# Mutating a minibinder against a plasmid stabilization protein

The target is a plasmid stabilization protein from Hyphomicrobiales, possibly a single domain of the full protein.

Target sequence: MRVELAAKAESDLRDIALFIAADNPARAMSFYEELETACLELARFPERFQVIHSSDGAEIRRRVYGKYVILYRFFKIRIVVLRVVRGSINLDALFDGSDSEI

Starting binder, 69 residues: STAREGVAAMRRYNLSDDTIREGLRDLAPLVEPARRRLSGGDLEQAIRELIPFIAKLLARQAKRAAAQQ

Modelled complex:
Amino acid sequence: MRVELAAKAESDLRDIALFIAADNPARAMSFYEELETACLELARFPERFQVIHSSDGAEIRRRVYGKYVILYRFFKIRIVVLRVVRGSINLDALFDGSDSEI
Amino acid sequence: STAREGVAAMRRYNLSDDTIREGLRDLAPLVEPARRRLSGGDLEQAIRELIPFIAKLLARQAKRAAAQQ
């Protein structure tokens, strides 16, 4: 089972860490590592978390981690982390229209 | 100058020119808020403190991207 982070998810992690680093660089790095670990741990039980959207045989699932949400796709033996965003974000707006690029 | 120091620091992590350029671009939106908090506009010092952090992040992300290919 392999976990891949999409380019947008990598950018999300970097943006979160940089936001924290302006005030607390050590905490920014430790929290980046926590989120990274939470993404990679999806390989253990990839179907544990709630399906929040399903289209064209693709399921998108949500893992809550603190104030953040990890959005990922699990298909066959591959996990792709699509986004890591604040939990207050409107997820319906992310899926309005096409699912191909969230 | 500070931009040259940032490039040199990031090159120590074997980052590509494109990755270094993105890292410096990512710093730009943080610079103005940090400058205001550092009173007196010590922008150079703020950037100097953030460069090792961003270089470390970019290296970690680049290593994962290489492993995913």

The site is a mostly helical surface, running from target E10 to E36, beside a strand that carries V3, E4 and L5. It mixes nonpolar residues such as A17, L18, A21 and M29 with charged ones such as R14 and E36. The binder faces it with its second and third helices.

All structures and effects here come from computational prediction, and real binding may differ. Each step mutates the current lead, the best design so far, and is compared with it. Mutated positions always belong to the binder.

## P29→A

P29→A ranks better than the starting design and becomes the current lead. Neither residue at this helix 2 position holds a steady contact with the target, and binder F53 loses its contact with target L18, so the interface offers no explanation. Proline lacks the backbone NH needed for helical hydrogen bonding, and alanine may simply give a more regular helix.

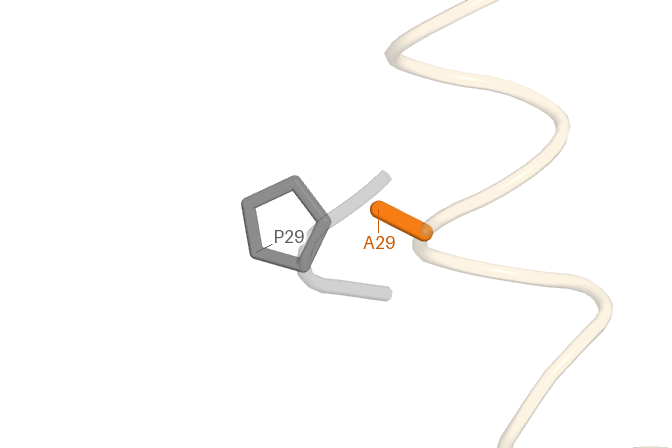
P29→A, with no target residue near enough to draw; close-ups show the old side chain in gray, the new in orange and target residues in blue. These views use one predicted model apiece and draw its polar contacts as dashes; the text follows the consensus of the predictions, so the two can differ.

## A46→R + K56→R

A46→R + K56→R is expected to enhance affinity, and both mutations are carried forward. In helix 3, A46 has no lasting target contact, whereas the longer R46 hydrogen-bonds to the backbone of target A22. K56 only grazes target M29, and R56 makes no steady contact in this model. The new hydrogen bond is a plausible cause, but neither mutation is tested alone.

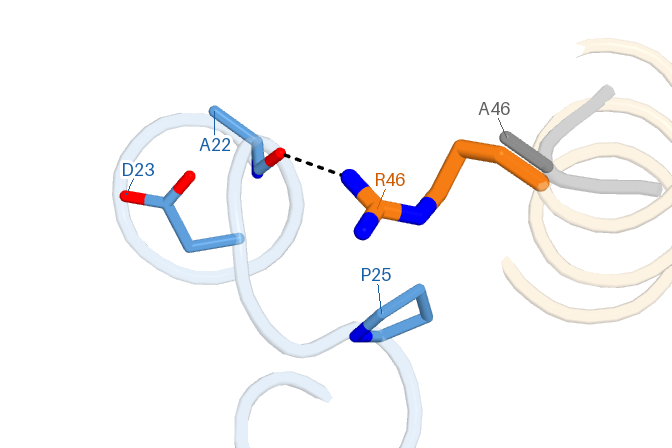
A46→R with target A22, D23 and P25.

## L30→V

L30→V ranks worse and is dropped. From helix 2, leucine lies against target L18 and A22, while the shorter valine reaches only L18. Binder L57 also loses target A17, although binder F53 and I54 gain L18. Valine probably fills this nonpolar patch less well, and its branching near the backbone is less suited to a helix.

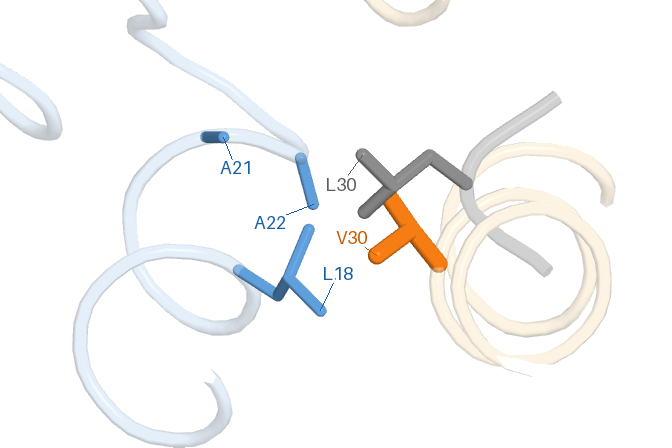
L30→V with target L18, A21 and A22.

## F53→Y + A67→V

The calculation strongly disfavors F53→Y + A67→V. F53, in helix 3, sits among target A17, A21, P25, A28 and M29. Tyrosine keeps P25 and M29 and adds A26, but leaves the other alanines, perhaps because its hydroxyl fits poorly among them. Farther along the helix, A67 brushes target R2 and V67 has no steady partner. Position 53 is the likelier cause, though the pair cannot prove it.

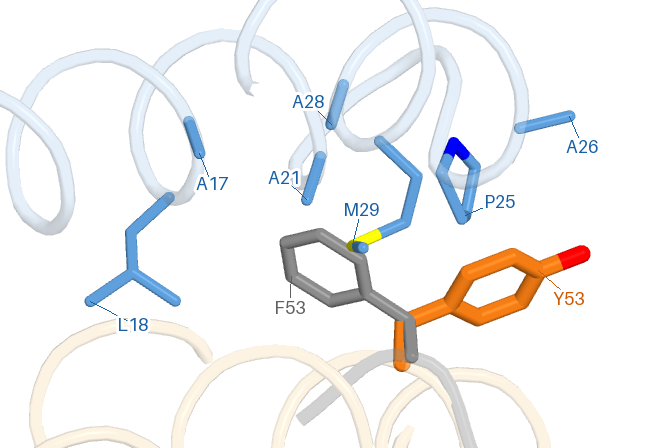
F53→Y with target A17, A21, P25, A26, A28 and M29.

## F53→W

F53→W is expected to reduce affinity, so phenylalanine stays. Tryptophan keeps the old contacts, adds target L18 and hydrogen-bonds to the backbone of target P25. Its neighbors lose out: binder L50, L57 and R60 no longer pack against target A21, A17 and E36, respectively. The larger ring may gain its own contacts at the expense of the fit of the whole helix.

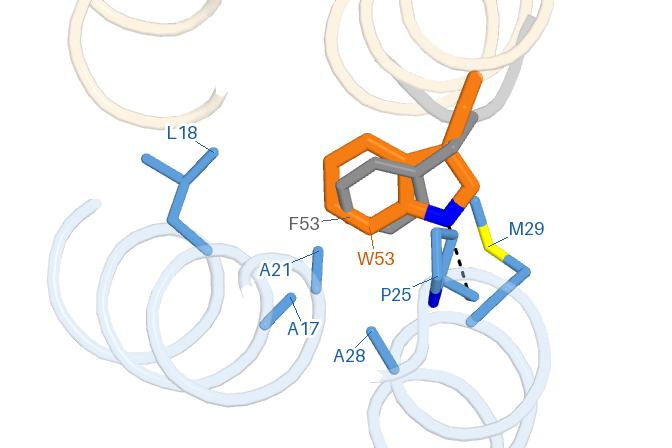
F53→W with target A17, L18, A21, P25, A28 and M29.

## L50→K

L50→K ranks about the same, and the current lead stands. This helix 3 leucine rests on target A21 and P25, whereas lysine hydrogen-bonds to the backbone of A21 and A22. Binder R46 meanwhile loses its own bond to A22. The polar gains seem roughly to offset the losses.

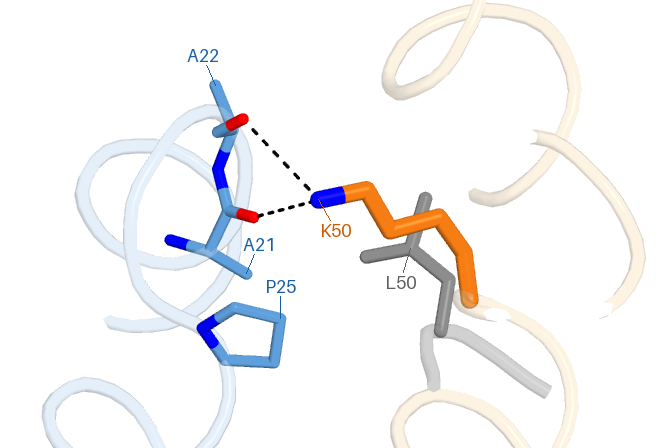
L50→K with target A21, A22 and P25.

## Y13→E

Y13→E is favored by the calculation and joins the current lead. Neither side chain at this helix 1 position steadily touches the target, and the one contact gained lies elsewhere, between binder E49 and target P25. The effect may be indirect, through the binder's fold or overall charge; the contacts leave the cause open.

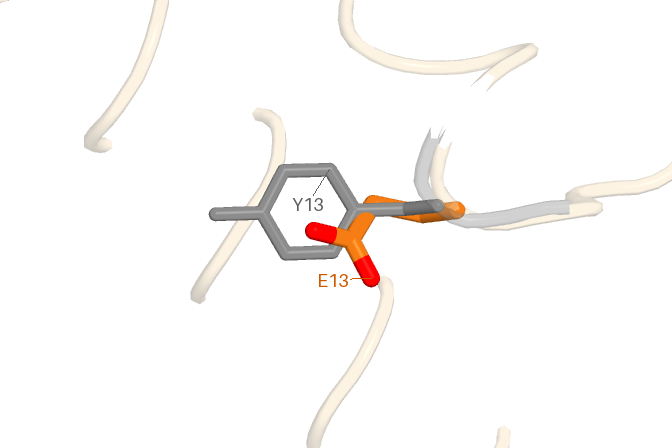
Y13→E, with no target residue close enough to be shown.

## E22→R + L57→F

E22→R + L57→F ranks far worse and is discarded. E22 in helix 2 forms a salt bridge with target R14, and arginine replaces that attraction with neighboring positive charges. In helix 3, F57 touches the same target residues as L57, namely R14, A17 and Y32, but binder Q61 loses its hydrogen bonds to target E10. Repulsion and crowding by the ring could both contribute.

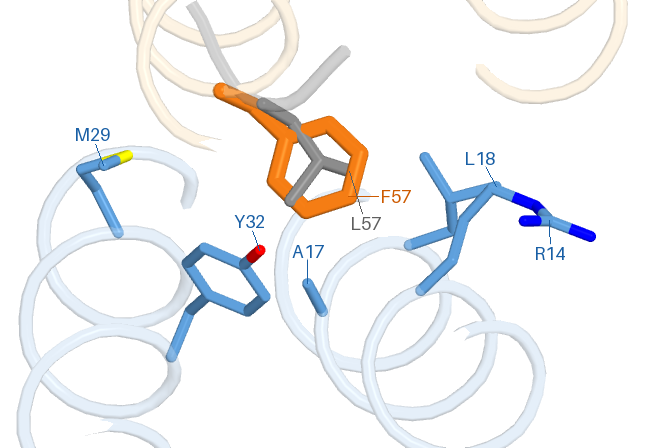
L57→F with target R14, A17, L18, M29 and Y32.

## L50→I

L50→I leaves predicted affinity essentially unchanged and is not adopted. Isoleucine gives up target A21 and only skims P25, while binder Q61 loses its hydrogen bond to target Y32. Leucine's close packing here appears to matter little.

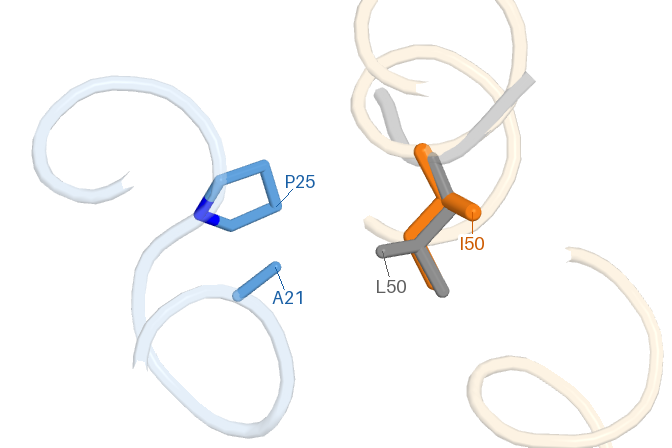
L50→I with target A21 and P25.

## L30→F

L30→F is expected to reduce affinity sharply. In the current lead, leucine covers target L18, A21 and A22, but phenylalanine retains only A22. The pose shifts: binder E49 and L50 leave target P25, and binder D26 loses L18 and sits near the like charge of target D15. With valine also disfavored, the patch seems to suit leucine's size and shape.

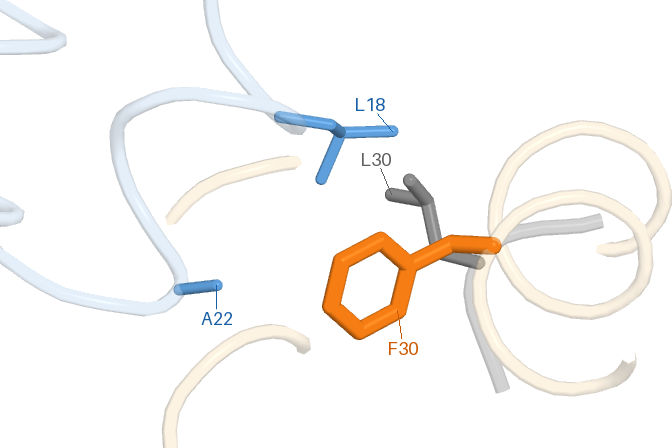
L30→F with target L18 and A22, the old binder overlaid on the new pose.

## G23→Y

G23→Y ranks much worse. This helix 2 glycine makes only glancing contact with target R14, and tyrosine finds no steady partner. Binder L30, E49 and L57 lose target A21, P25 and A17, respectively. There may be no room for a large ring here without disturbing the helices.

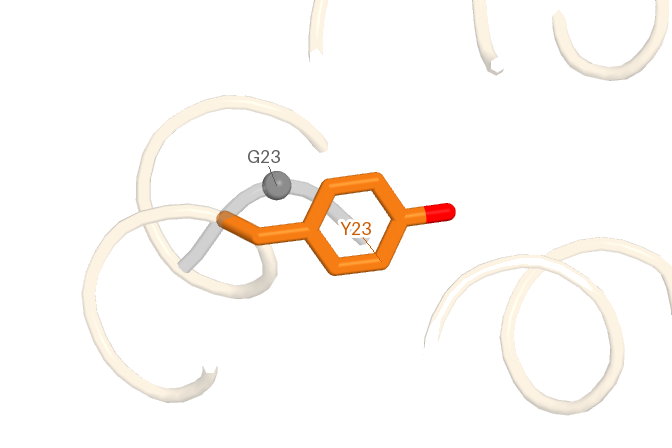
G23→Y, with no target residue within drawing range.

## R56→I + L58→D

R56→I + L58→D, both in helix 3, is heavily disfavored. R56 lies against target M29 in the current lead, and isoleucine does likewise. Aspartate converts L58's packing against target R14 into a salt bridge, yet binder L30 loses target A21, and binder E49 and L50 lose P25. Aspartate is a poor helix former and removes nonpolar surface, which may outweigh the charge pair, although I56 could share the blame.

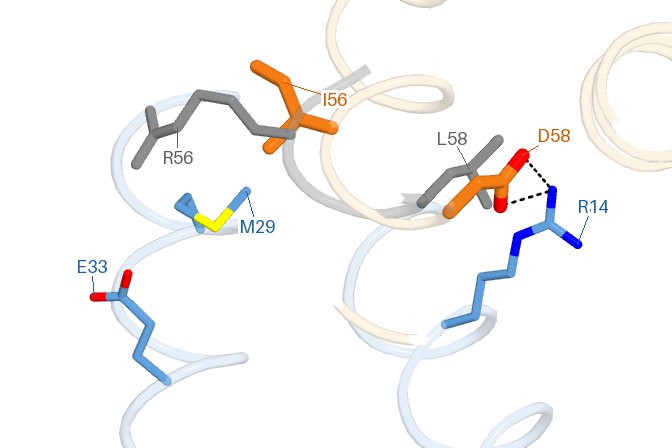
R56→I + L58→D with target R14, M29 and E33.

## Q61→E

Q61→E ranks level with the current lead, which keeps glutamine. From helix 3, Q61 hydrogen-bonds to target Y32 and to both the side chain and backbone of E10, and lies against R14. Glutamate trades these for a salt bridge with R14, while binder L57 loses target R14 and A17. The two polar arrangements appear comparable.

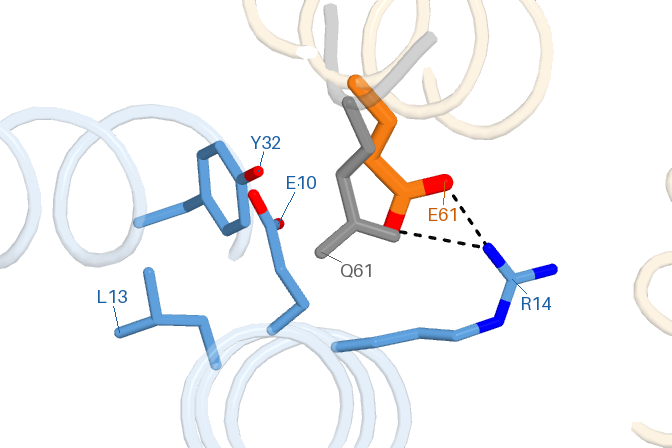
Q61→E with target E10, L13, R14 and Y32.

## R56→P

R56→P brings a large drop in predicted affinity. The contact with target M29 disappears, and binder E49 and L57 lose target P25 and A17. Proline probably distorts helix 3 between F53 and L57, in the middle of the binding face.

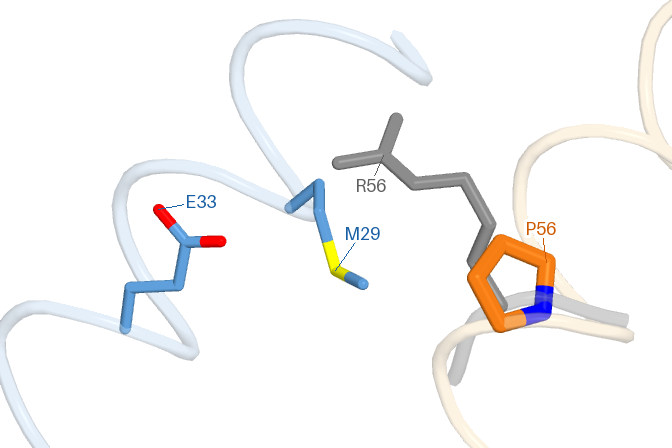
R56→P with target M29 and E33.

## L50→V

With L50→V the ranking is about the same, and leucine is retained. Like isoleucine, valine loses target A21 and keeps only a faint touch on P25. Position 50 again looks tolerant.

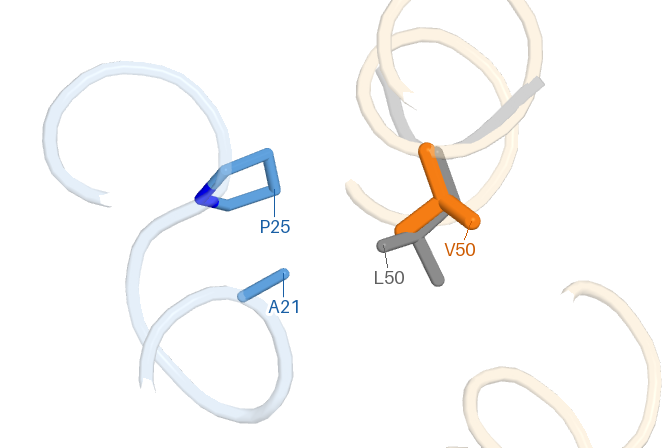
L50→V with target A21 and P25.

## L58→I + R64→D

L58→I + R64→D ranks far below the current lead. R64, late in helix 3, forms salt bridges with target E10 and E36, hydrogen-bonds to Y32 and lies against L5. Aspartate loses all of this and puts a negative charge near those glutamates. I58 also gives up leucine's contact with target R14. Charge reversal is the most plausible cause, though it is not isolated.

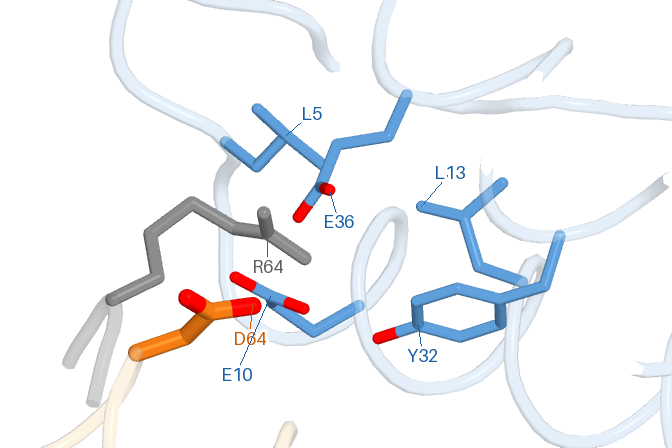
R64→D with target L5, E10, L13, Y32 and E36.

## L50→F + R56→E

The calculation is indifferent to L50→F + R56→E, and neither is kept. F50 holds target P25 but loses A21. E56 still lies against target M29, despite the like charge of target E33 nearby. Unless the two effects cancel, position 56 does not need a positive charge.

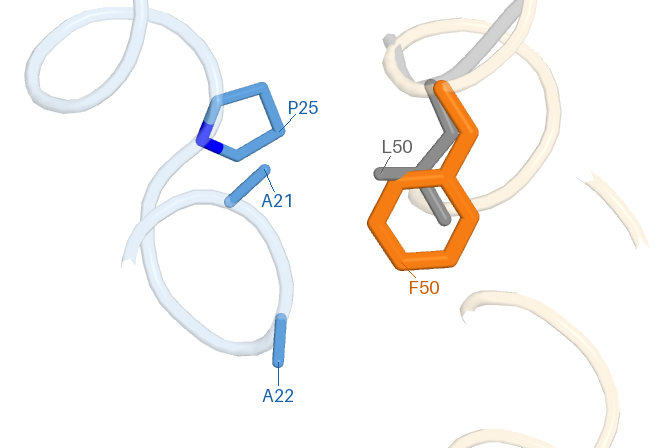
L50→F with target A21, A22 and P25.

## G6→A + R60→S

G6→A + R60→S is expected to leave affinity about where it is, so the current lead remains. Position 6, in helix 1, has no steady target contact either way. In helix 3, R60 packs against target Y32 and E36 and forms a salt bridge with E36. Serine gives up E36 but still touches Y32 and hydrogen-bonds to it. That salt bridge may be dispensable, or A6 may compensate by stabilizing its helix.

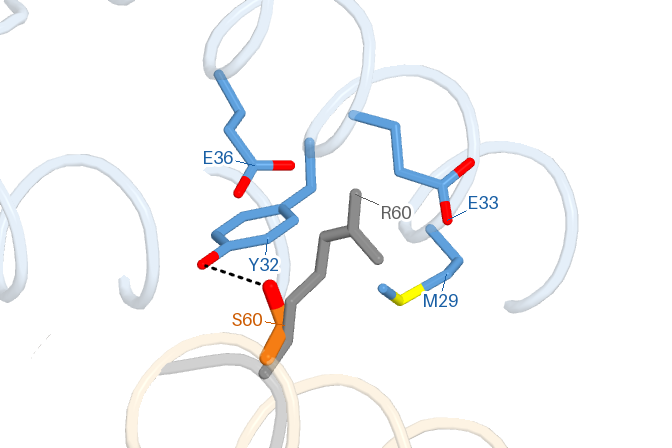
R60→S with target M29, Y32, E33 and E36.

## The final design

The best design carries Y13→E + P29→A + A46→R + K56→R. It ranks far better than the start, and its interface is predicted with confidence.

Final sequence: STAREGVAAMRRENLSDDTIREGLRDLAALVEPARRRLSGGDLEQRIRELIPFIARLLARQAKRAAAQQ

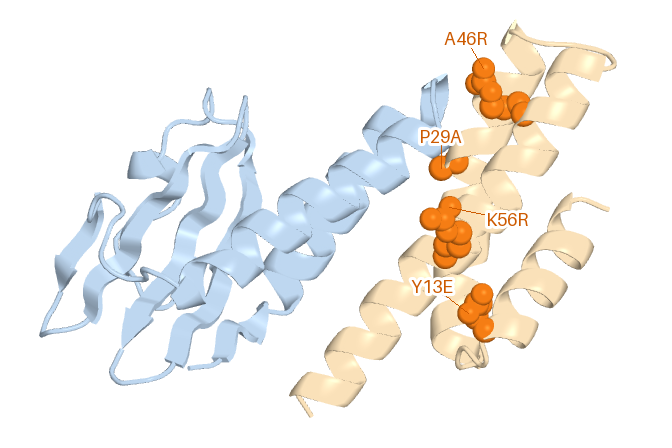
The final complex, with the target in pale blue, the binder in pale orange and side chains that differ from the start as orange spheres.

## What this target wants from a binder

The predictions favor closely fitted nonpolar side chains at the center: leucine at binder position 30 against target L18, A21 and A22, and phenylalanine at 53 among target A17, A21, P25, A28 and M29. Binder L57 and L58 extend this surface to target R14 and are best kept, though they are only tested in pairs with other mutations.

Around this center, the favored designs complement the target's charges. Binder E22 and D26 pair with target R14, binder R64 with target E10 and E36, and binder R46 reaches the backbone of target A22. Position 50 accepts varied side chains, 61 takes glutamine or glutamate, and 56 and 60 appear to have some latitude. Away from the target, A29 and E13 are favored.

The calculation argues against a bulky residue at 23, larger rings at 53, valine or phenylalanine at 30 and proline within helix 3. Charge reversals at 22 and 64 and aspartate at 58 appear only in strongly disfavored pairs. A new hydrogen bond or salt bridge is no assurance of better predicted affinity when the surrounding packing suffers.